The target, the flagellar rod protein FlaI from Vibrio sp. 10N.286.49.B3: MDELNQLRDLDHQLMTKLHQSEINSEEISVLVDTREQRLNSILSKLAQDPSLKSCPQWHEAVVRTKTLLELMESETQRAGQALVKYRHGNKSVQQYKKFL

The starting antibody Fv: VH: EVQLLESGPELVRLGASVKVSCKASGYTFTDGSIYWVKQSHGKSLEWIGYINVGKGYISYNQKFKGKATLTVDKSSSTAFMHLNSLTSEDSAVYYCARKLYDSDSGEEDFYWGQGTSVTVSS VL: DIVMTQAAPSVPVTPGESVSISCRSSKSFSISLGLTLLYWFLQRPGQSPQLLIYRNSNRASGVPDRFSGSGSGTAFTLRISKVEAEDVGVYYCMQDLLDPDTFGGGTKLDVK

Here is the predicted structure of the unmutated complex.
Amino acid sequence: MDELNQLRDLDHQLMTKLHQSEINSEEISVLVDTREQRLNSILSKLAQDPSLKSCPQWHEAVVRTKTLLELMESETQRAGQALVKYRHGNKSVQQYKKFL
Amino acid sequence: EVQLLESGPELVRLGASVKVSCKASGYTFTDGSIYWVKQSHGKSLEWIGYINVGKGYISYNQKFKGKATLTVDKSSSTAFMHLNSLTSEDSAVYYCARKLYDSDSGEEDFYWGQGTSVTVSS
Amino acid sequence: DIVMTQAAPSVPVTPGESVSISCRSSKSFSISLGLTLLYWFLQRPGQSPQLLIYRNSNRASGVPDRFSGSGSGTAFTLRISKVEAEDVGVYYCMQDLLDPDTFGGGTKLDVK
Repeated sequence: MDELNQLRDLDHQLMTKLHQSEINSEEISVLVDTREQRLNSILSKLAQDPSLKSCPQWHEAVVRTKTLLELMESETQRAGQALVKYRHGNKSVQQYKKFL
Repeated sequence: EVQLLESGPELVRLGASVKVSCKASGYTFTDGSIYWVKQSHGKSLEWIGYINVGKGYISYNQKFKGKATLTVDKSSSTAFMHLNSLTSEDSAVYYCARKLYDSDSGEEDFYWGQGTSVTVSS
Repeated sequence: DIVMTQAAPSVPVTPGESVSISCRSSKSFSISLGLTLLYWFLQRPGQSPQLLIYRNSNRASGVPDRFSGSGSGTAFTLRISKVEAEDVGVYYCMQDLLDPDTFGGGTKLDVK
């Protein structure tokens, strides 16, 4: 529960950064890494106790994740090389592929 | 090594009941849930429900409410599924399963029992 | 419930060739961005299912790299390159995003 609220807050930070006129690829990479760590913890708890899928915060996270992906895809086209470098160079290629 | 060992095949009459067991080993039984899956002949897999062993929380797929009852015996590390009022539609192979998620690596796995064949005779 | 559809009930293949198995979901929202909770299982004849792919594109432990998953939105694909005889069986997709978890109808890989 608390982790879903932390994910929400982190996702709002990520959306804010992606809306800035100049995107800092290092800041995005840090937020994405933190998001993956948070999500891994949440998914581990869901595997142990699937009743968490019934809470409203889970449904909100599902909807918000779709919105965030659409924003990242839109900003990737606009931001060019900075986000291409993020895809291939800052963190695990696997982490990036999970979001696309 | 995680293992789920199910009880043997059952031949039962219409209207009777059956209880399938699933004995777990190789992990702490109270850590996580046991899932139950139905596979009818010529049909796909369907989730019946799950039971969180440590917390005792039970969730059923709406389709199986009233048909299936899930329980555990922590002292024997065994999960049970009871099916009542059997019809020919209940003839199937029934699996228990356990999902693993490594929070550090993000690696997942699924462990399945060998399946229990239940045949409902008219 | 999310309905998972595997349109092909079987796919013939010759050993050494590549094959793709398709799966579509019924809901309009995408399974995406760390929440692509789409799974592929293989059930060989007479055996329990085994996990091949978790979260769309990750191979489970011990699964050869000739198996790969991809897709987004409502359309997903399992690709098997250089099919081997032991790859015979029924392949199921499954979603674990919303209760109840649901499986596709299965696609039998008919080797030869």

The site was largely helical. The heavy chain (HC) covered N40 through S51, while the light chain (LC) lay against L39, L43, W58 and V62 and met K53 with aspartates. Numbering is sequential along each chain, and residues without HC or LC belong to the target. All structures and binding changes here were computed, not measured.

HC Y35V with LC S32T and LC R55Q, applied to the starting Fv, yielded a looser predicted binder. No reliable pose emerged. HC Y35 had rested on P50 and hydrogen-bonded to the A47 backbone, which valine's side chain cannot do, though the LC substitutions may also have mattered.

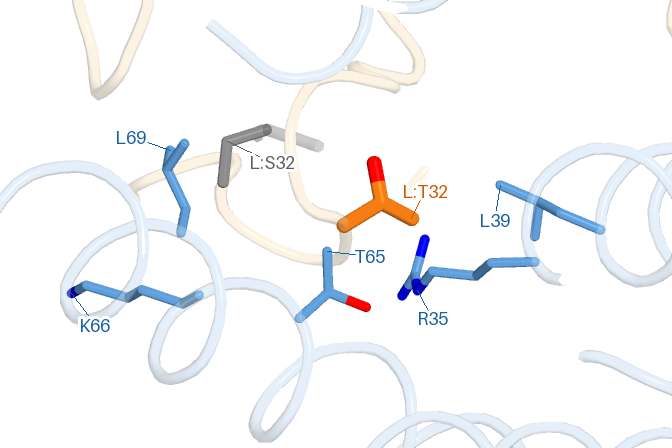
LC S32T near R35, T65 and L69, with the old side chain gray, the new one orange and target residues blue. Here and below, any dashes link polar atoms that lie close in one sampled model; the text follows the consensus of the predictions, so the two can differ.

Given LC G34D and LC L97N, the design was expected to fall short of the parent. It could not be placed with confidence. Plausibly, a charge near L39 and L43 and a polar replacement for the leucine on V62 suited this greasy surface poorly.

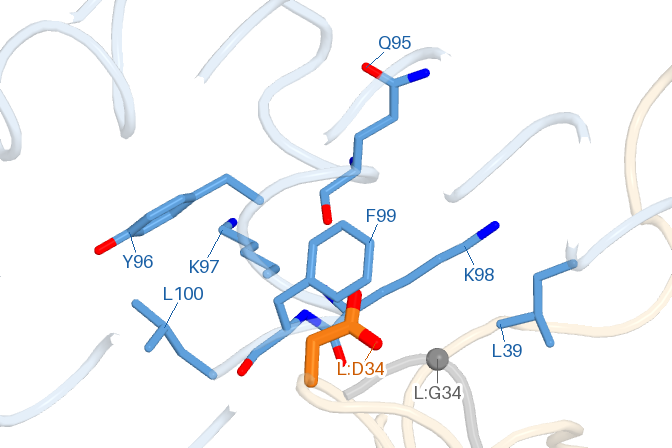
LC G34D near target L39, K98 and F99.

As a variant of the parent, HC Y101F with LC I31L was a stronger predicted binder, and was carried forward. Losing the hydroxyl removed a hydrogen bond to N40, but the ring lay against N40, L43 and S44, and its backbone bonded to S44. LC L31 only grazed L69; neither substitution was tested alone.

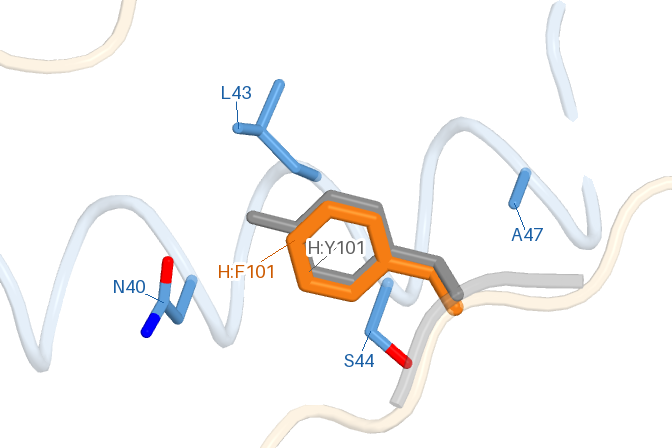
HC Y101F beside target N40, L43, S44 and A47.

Predicted affinity following HC F101Q and LC L35Q turned out far lower. There was no dependable pose, but glutamines had replaced both the ring on L43 and the leucine against L39, W58 and T65, probably sacrificing hydrophobic burial.

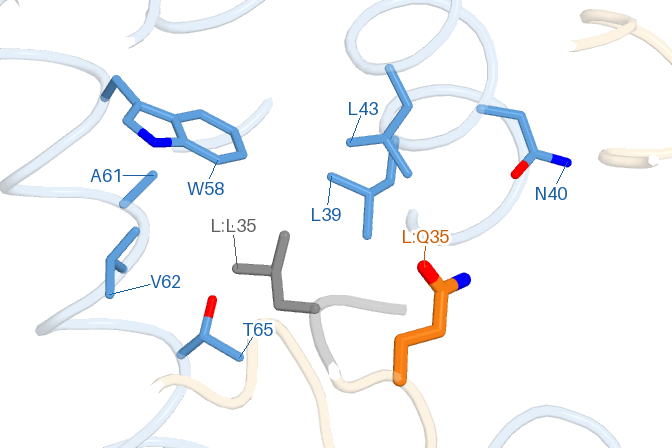
LC L35Q among target L39, W58 and T65.

HC Y50D with LC D96E greatly destabilized the modelled complex, leaving its geometry uncertain. HC Y50 had covered P50 and S51 and bonded to the S51 backbone, a reach aspartate lacks. LC D96E kept its charge, although the extra length may have disturbed the salt bridge to K53.

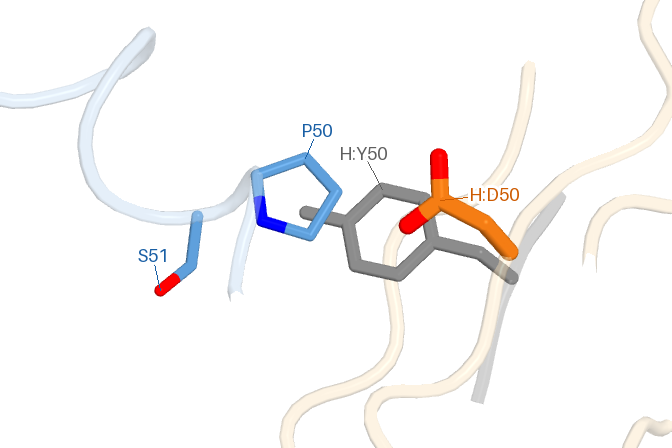
HC Y50D beside target P50 and S51.

With HC G106H and LC L33P, the binder was predicted to hold the target more firmly, and became the parent. The histidine packed against N40, which glycine had hardly reached. The proline exchanged leucine's contacts around R35 and T65 for Y96 and F99, keeping L69. The pose shifted: LC L31 now lay on L39 and bonded through its backbone to R35, and LC S32 bonded to E36, while LC L35 left W58 and T65. Proline may have favored this arrangement by restricting the loop.

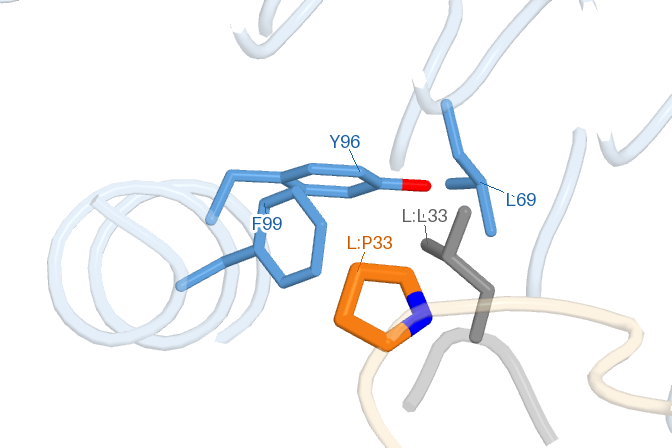
LC L33P with target L69, Y96 and F99.

HC F101Y and LC L31A, applied to this parent, yielded a far looser predicted binder. Tyrosine restored hydrogen bonding to N40, but alanine gave up the contacts with R35, L39 and W58, and its loop neighbors lost E36 and L69. The leucine had probably become an anchor for CDR-L1.

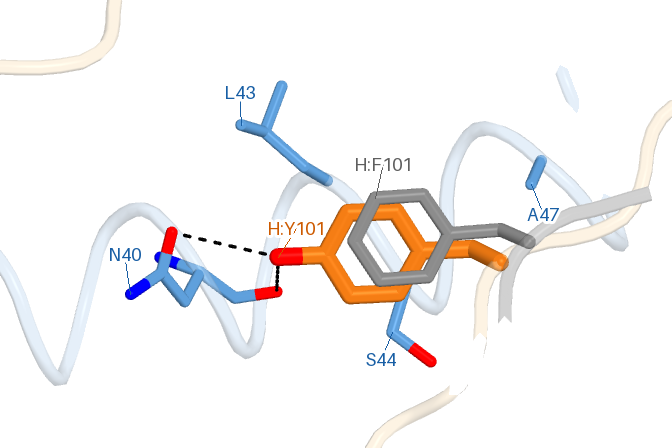
HC F101Y beside target N40, L43 and S44.

Given HC S103D and LC L35M, the design was expected to surpass the parent, and both were kept. Aspartate turned a marginal contact with S44 into a hydrogen bond, while methionine preserved leucine's packing on L39 and L43. HC K99 also settled against A47. The new bond, the more flexible hydrophobe, or both could have helped.

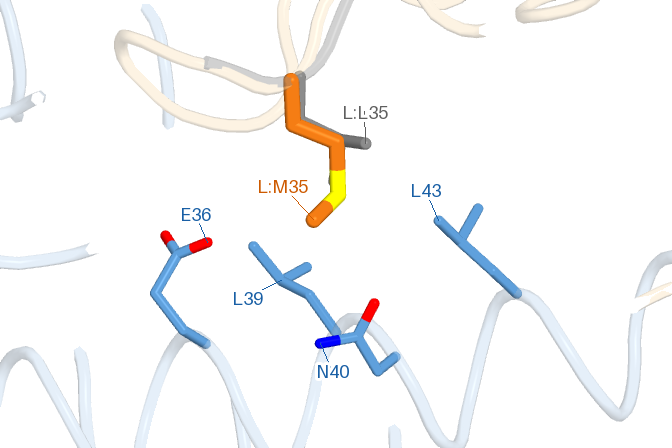
LC L35M beside target L39 and L43.

The variant carrying LC P33V, LC L97M and LC D99S was predicted to be about as effective as the parent, which stayed. Valine traded L69 for K98, and methionine retained the contacts with W58 and V62. Serine lost a salt bridge to K53, perhaps tolerable because LC D96 and LC D101 remained.

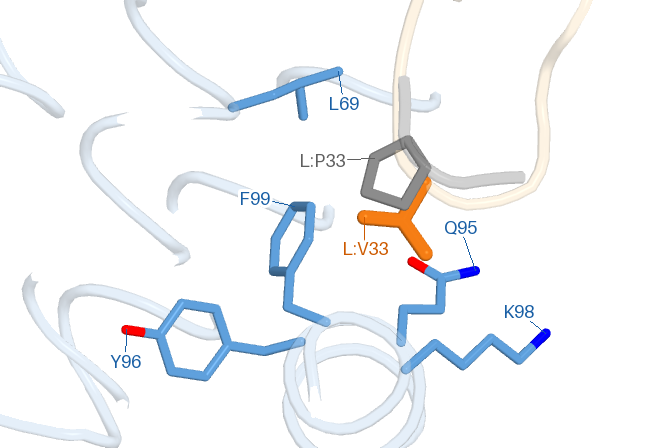
LC P33V with target L69, K98 and F99.

Computed affinity following HC Y35F and HC F101W turned out lower. HC F35 still rested on P50, whereas tryptophan exchanged N40 for A47, and HC K99 lost its own contact there. That suggested crowding by the larger ring, though the missing tyrosine hydroxyl could also have counted.

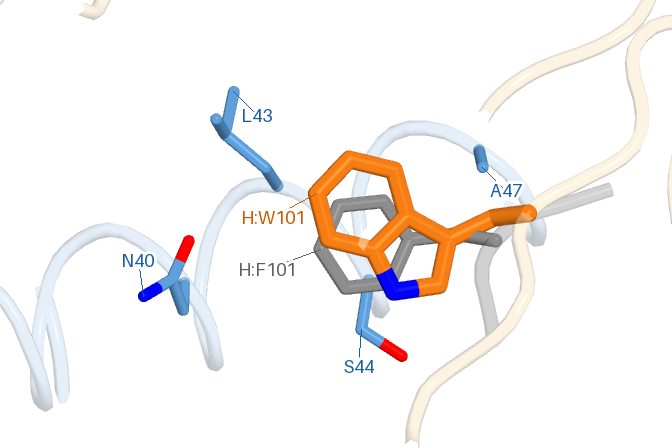
HC F101W beside target N40, L43, S44 and A47.

HC K99L with HC L100D left the modelled complex about as stable, and neither was retained. Leucine met A47 as lysine had, suggesting that this contact needed no charge. HC position 100 made no persistent contact in either form.

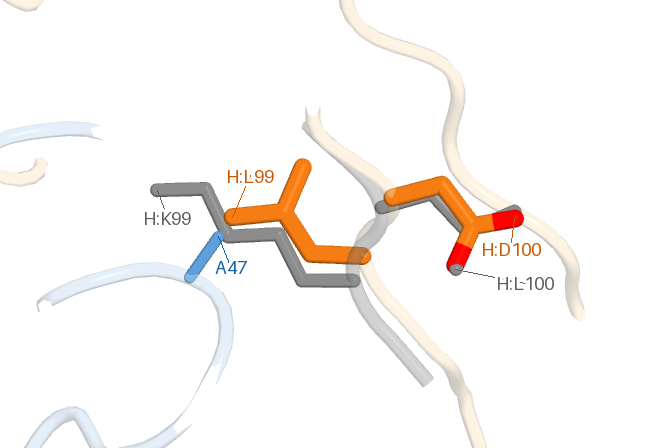
HC K99L and HC L100D with target A47.

With LC L31Y, LC S32G and LC L97I, the binder was predicted to hold the target far less firmly. Isoleucine preserved its predecessor's contacts, but the pose moved. Tyrosine lay on V62, T65 and K66 instead of L39 and W58, the bonds to R35 and E36 disappeared, and LC M35 left L43.

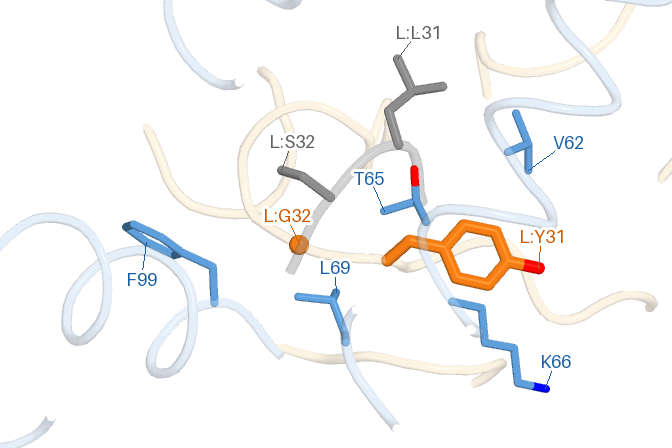
LC L31Y and LC S32G with target V62, T65, K66 and L69.

LC L31F and LC S32T, applied to the same parent, yielded a much looser predicted binder. Phenylalanine went where tyrosine had, and threonine failed to keep the E36 bond despite its hydroxyl. An aromatic ring seemed to fit the leucine's site poorly, although LC S32 had changed both times.

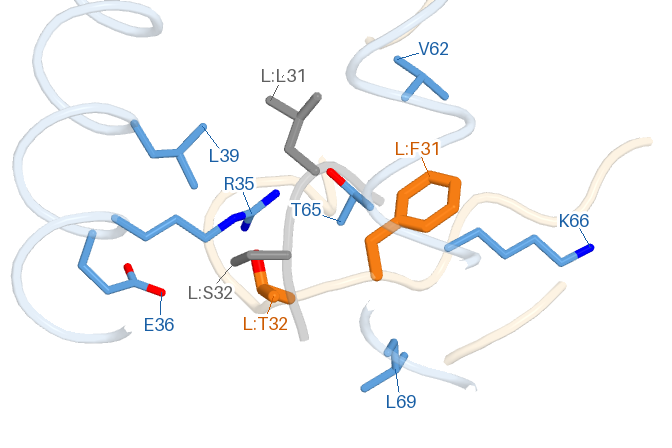
LC L31F and LC S32T with target E36, L39, V62 and T65.

Given HC Y35R, LC L31Y and LC R55T, the design was expected to bind less well than the parent. Arginine kept the P50 contact but brought positive charge near K53, while threonine lost only a glancing contact with L43. LC Y31 merely brushed L69, and the E36 bond vanished even with LC S32 intact, again implicating the loss of leucine.

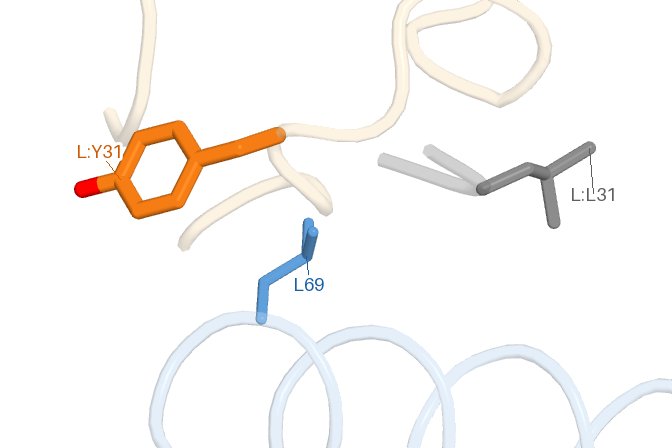
LC L31Y near target L69.

As a variant of the parent, HC Y50W with LC G34H was a roughly equal predicted binder, so the parent stood. Tryptophan covered P50 and S51 without tyrosine's hydrogen bonds to their backbone, while histidine found a new one to the G89 backbone. Gains and losses may have cancelled.

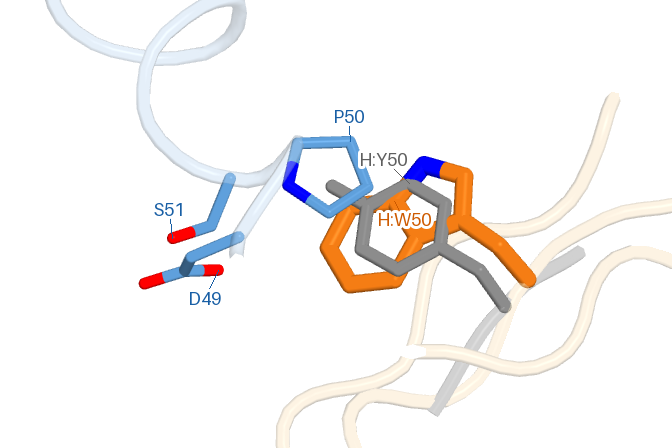
HC Y50W beside target D49, P50 and S51.

Predicted affinity following HC S33A, HC Y57K and LC F29L turned out higher, and all were kept. Alanine exchanged serine's hydrogen bonds to Q48 for packing on P50, a natural partner for a methyl group. Lysine lay against S51, which tyrosine had only skimmed. LC position 29 had no steady contact before or after, so any contribution was probably indirect.

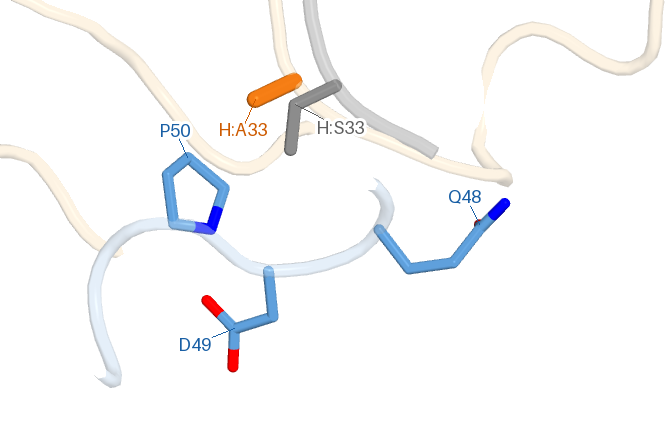
HC S33A beside target Q48, D49 and P50.

That design was the best overall, with a confidently modelled interface and far better predicted binding than the start: VH: EVQLLESGPELVRLGASVKVSCKASGYTFTDGAIYWVKQSHGKSLEWIGYINVGKGKISYNQKFKGKATLTVDKSSSTAFMHLNSLTSEDSAVYYCARKLFDDDSHEEDFYWGQGTSVTVSS VL: DIVMTQAAPSVPVTPGESVSISCRSSKSLSLSPGMTLLYWFLQRPGQSPQLLIYRNSNRASGVPDRFSGSGSGTAFTLRISKVEAEDVGVYYCMQDLLDPDTFGGGTKLDVK

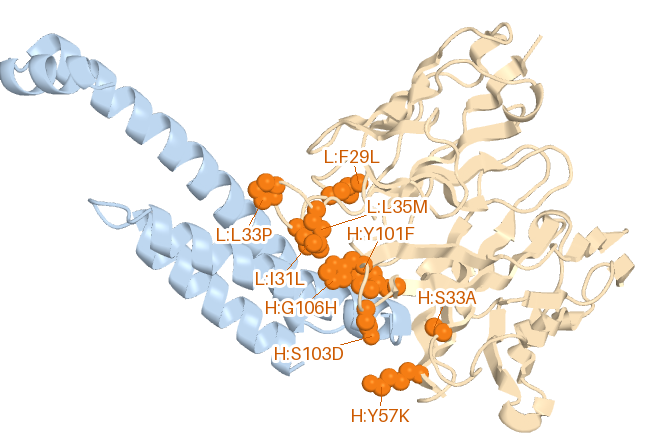
The final complex, with the target pale blue, the binder pale orange and side chains that differ from the start as orange spheres.

The predictions favored aliphatic side chains on the target's L39, L43, W58 and V62 face, supplied by LC L31, LC M35, LC L37 and LC L97, with LC S32 bonding to E36 and proline or valine at LC 33. Along N40 to S44 they favored HC F101, flanked by the hydrogen-bonding HC D103 and HC H106. Around P50, the preferred combination was a small HC A33 with aromatics at HC 35 and HC 50. Complementary charges completed the site: HC K55 for D49, and LC aspartates for K53.

Since substitutions always came in groups, the cautions are inferences. The predictions argued against alanine or aromatics at LC 31, polar replacements at LC 35, LC 97 or HC 101, tryptophan at HC 101, and removing the rings beside P50.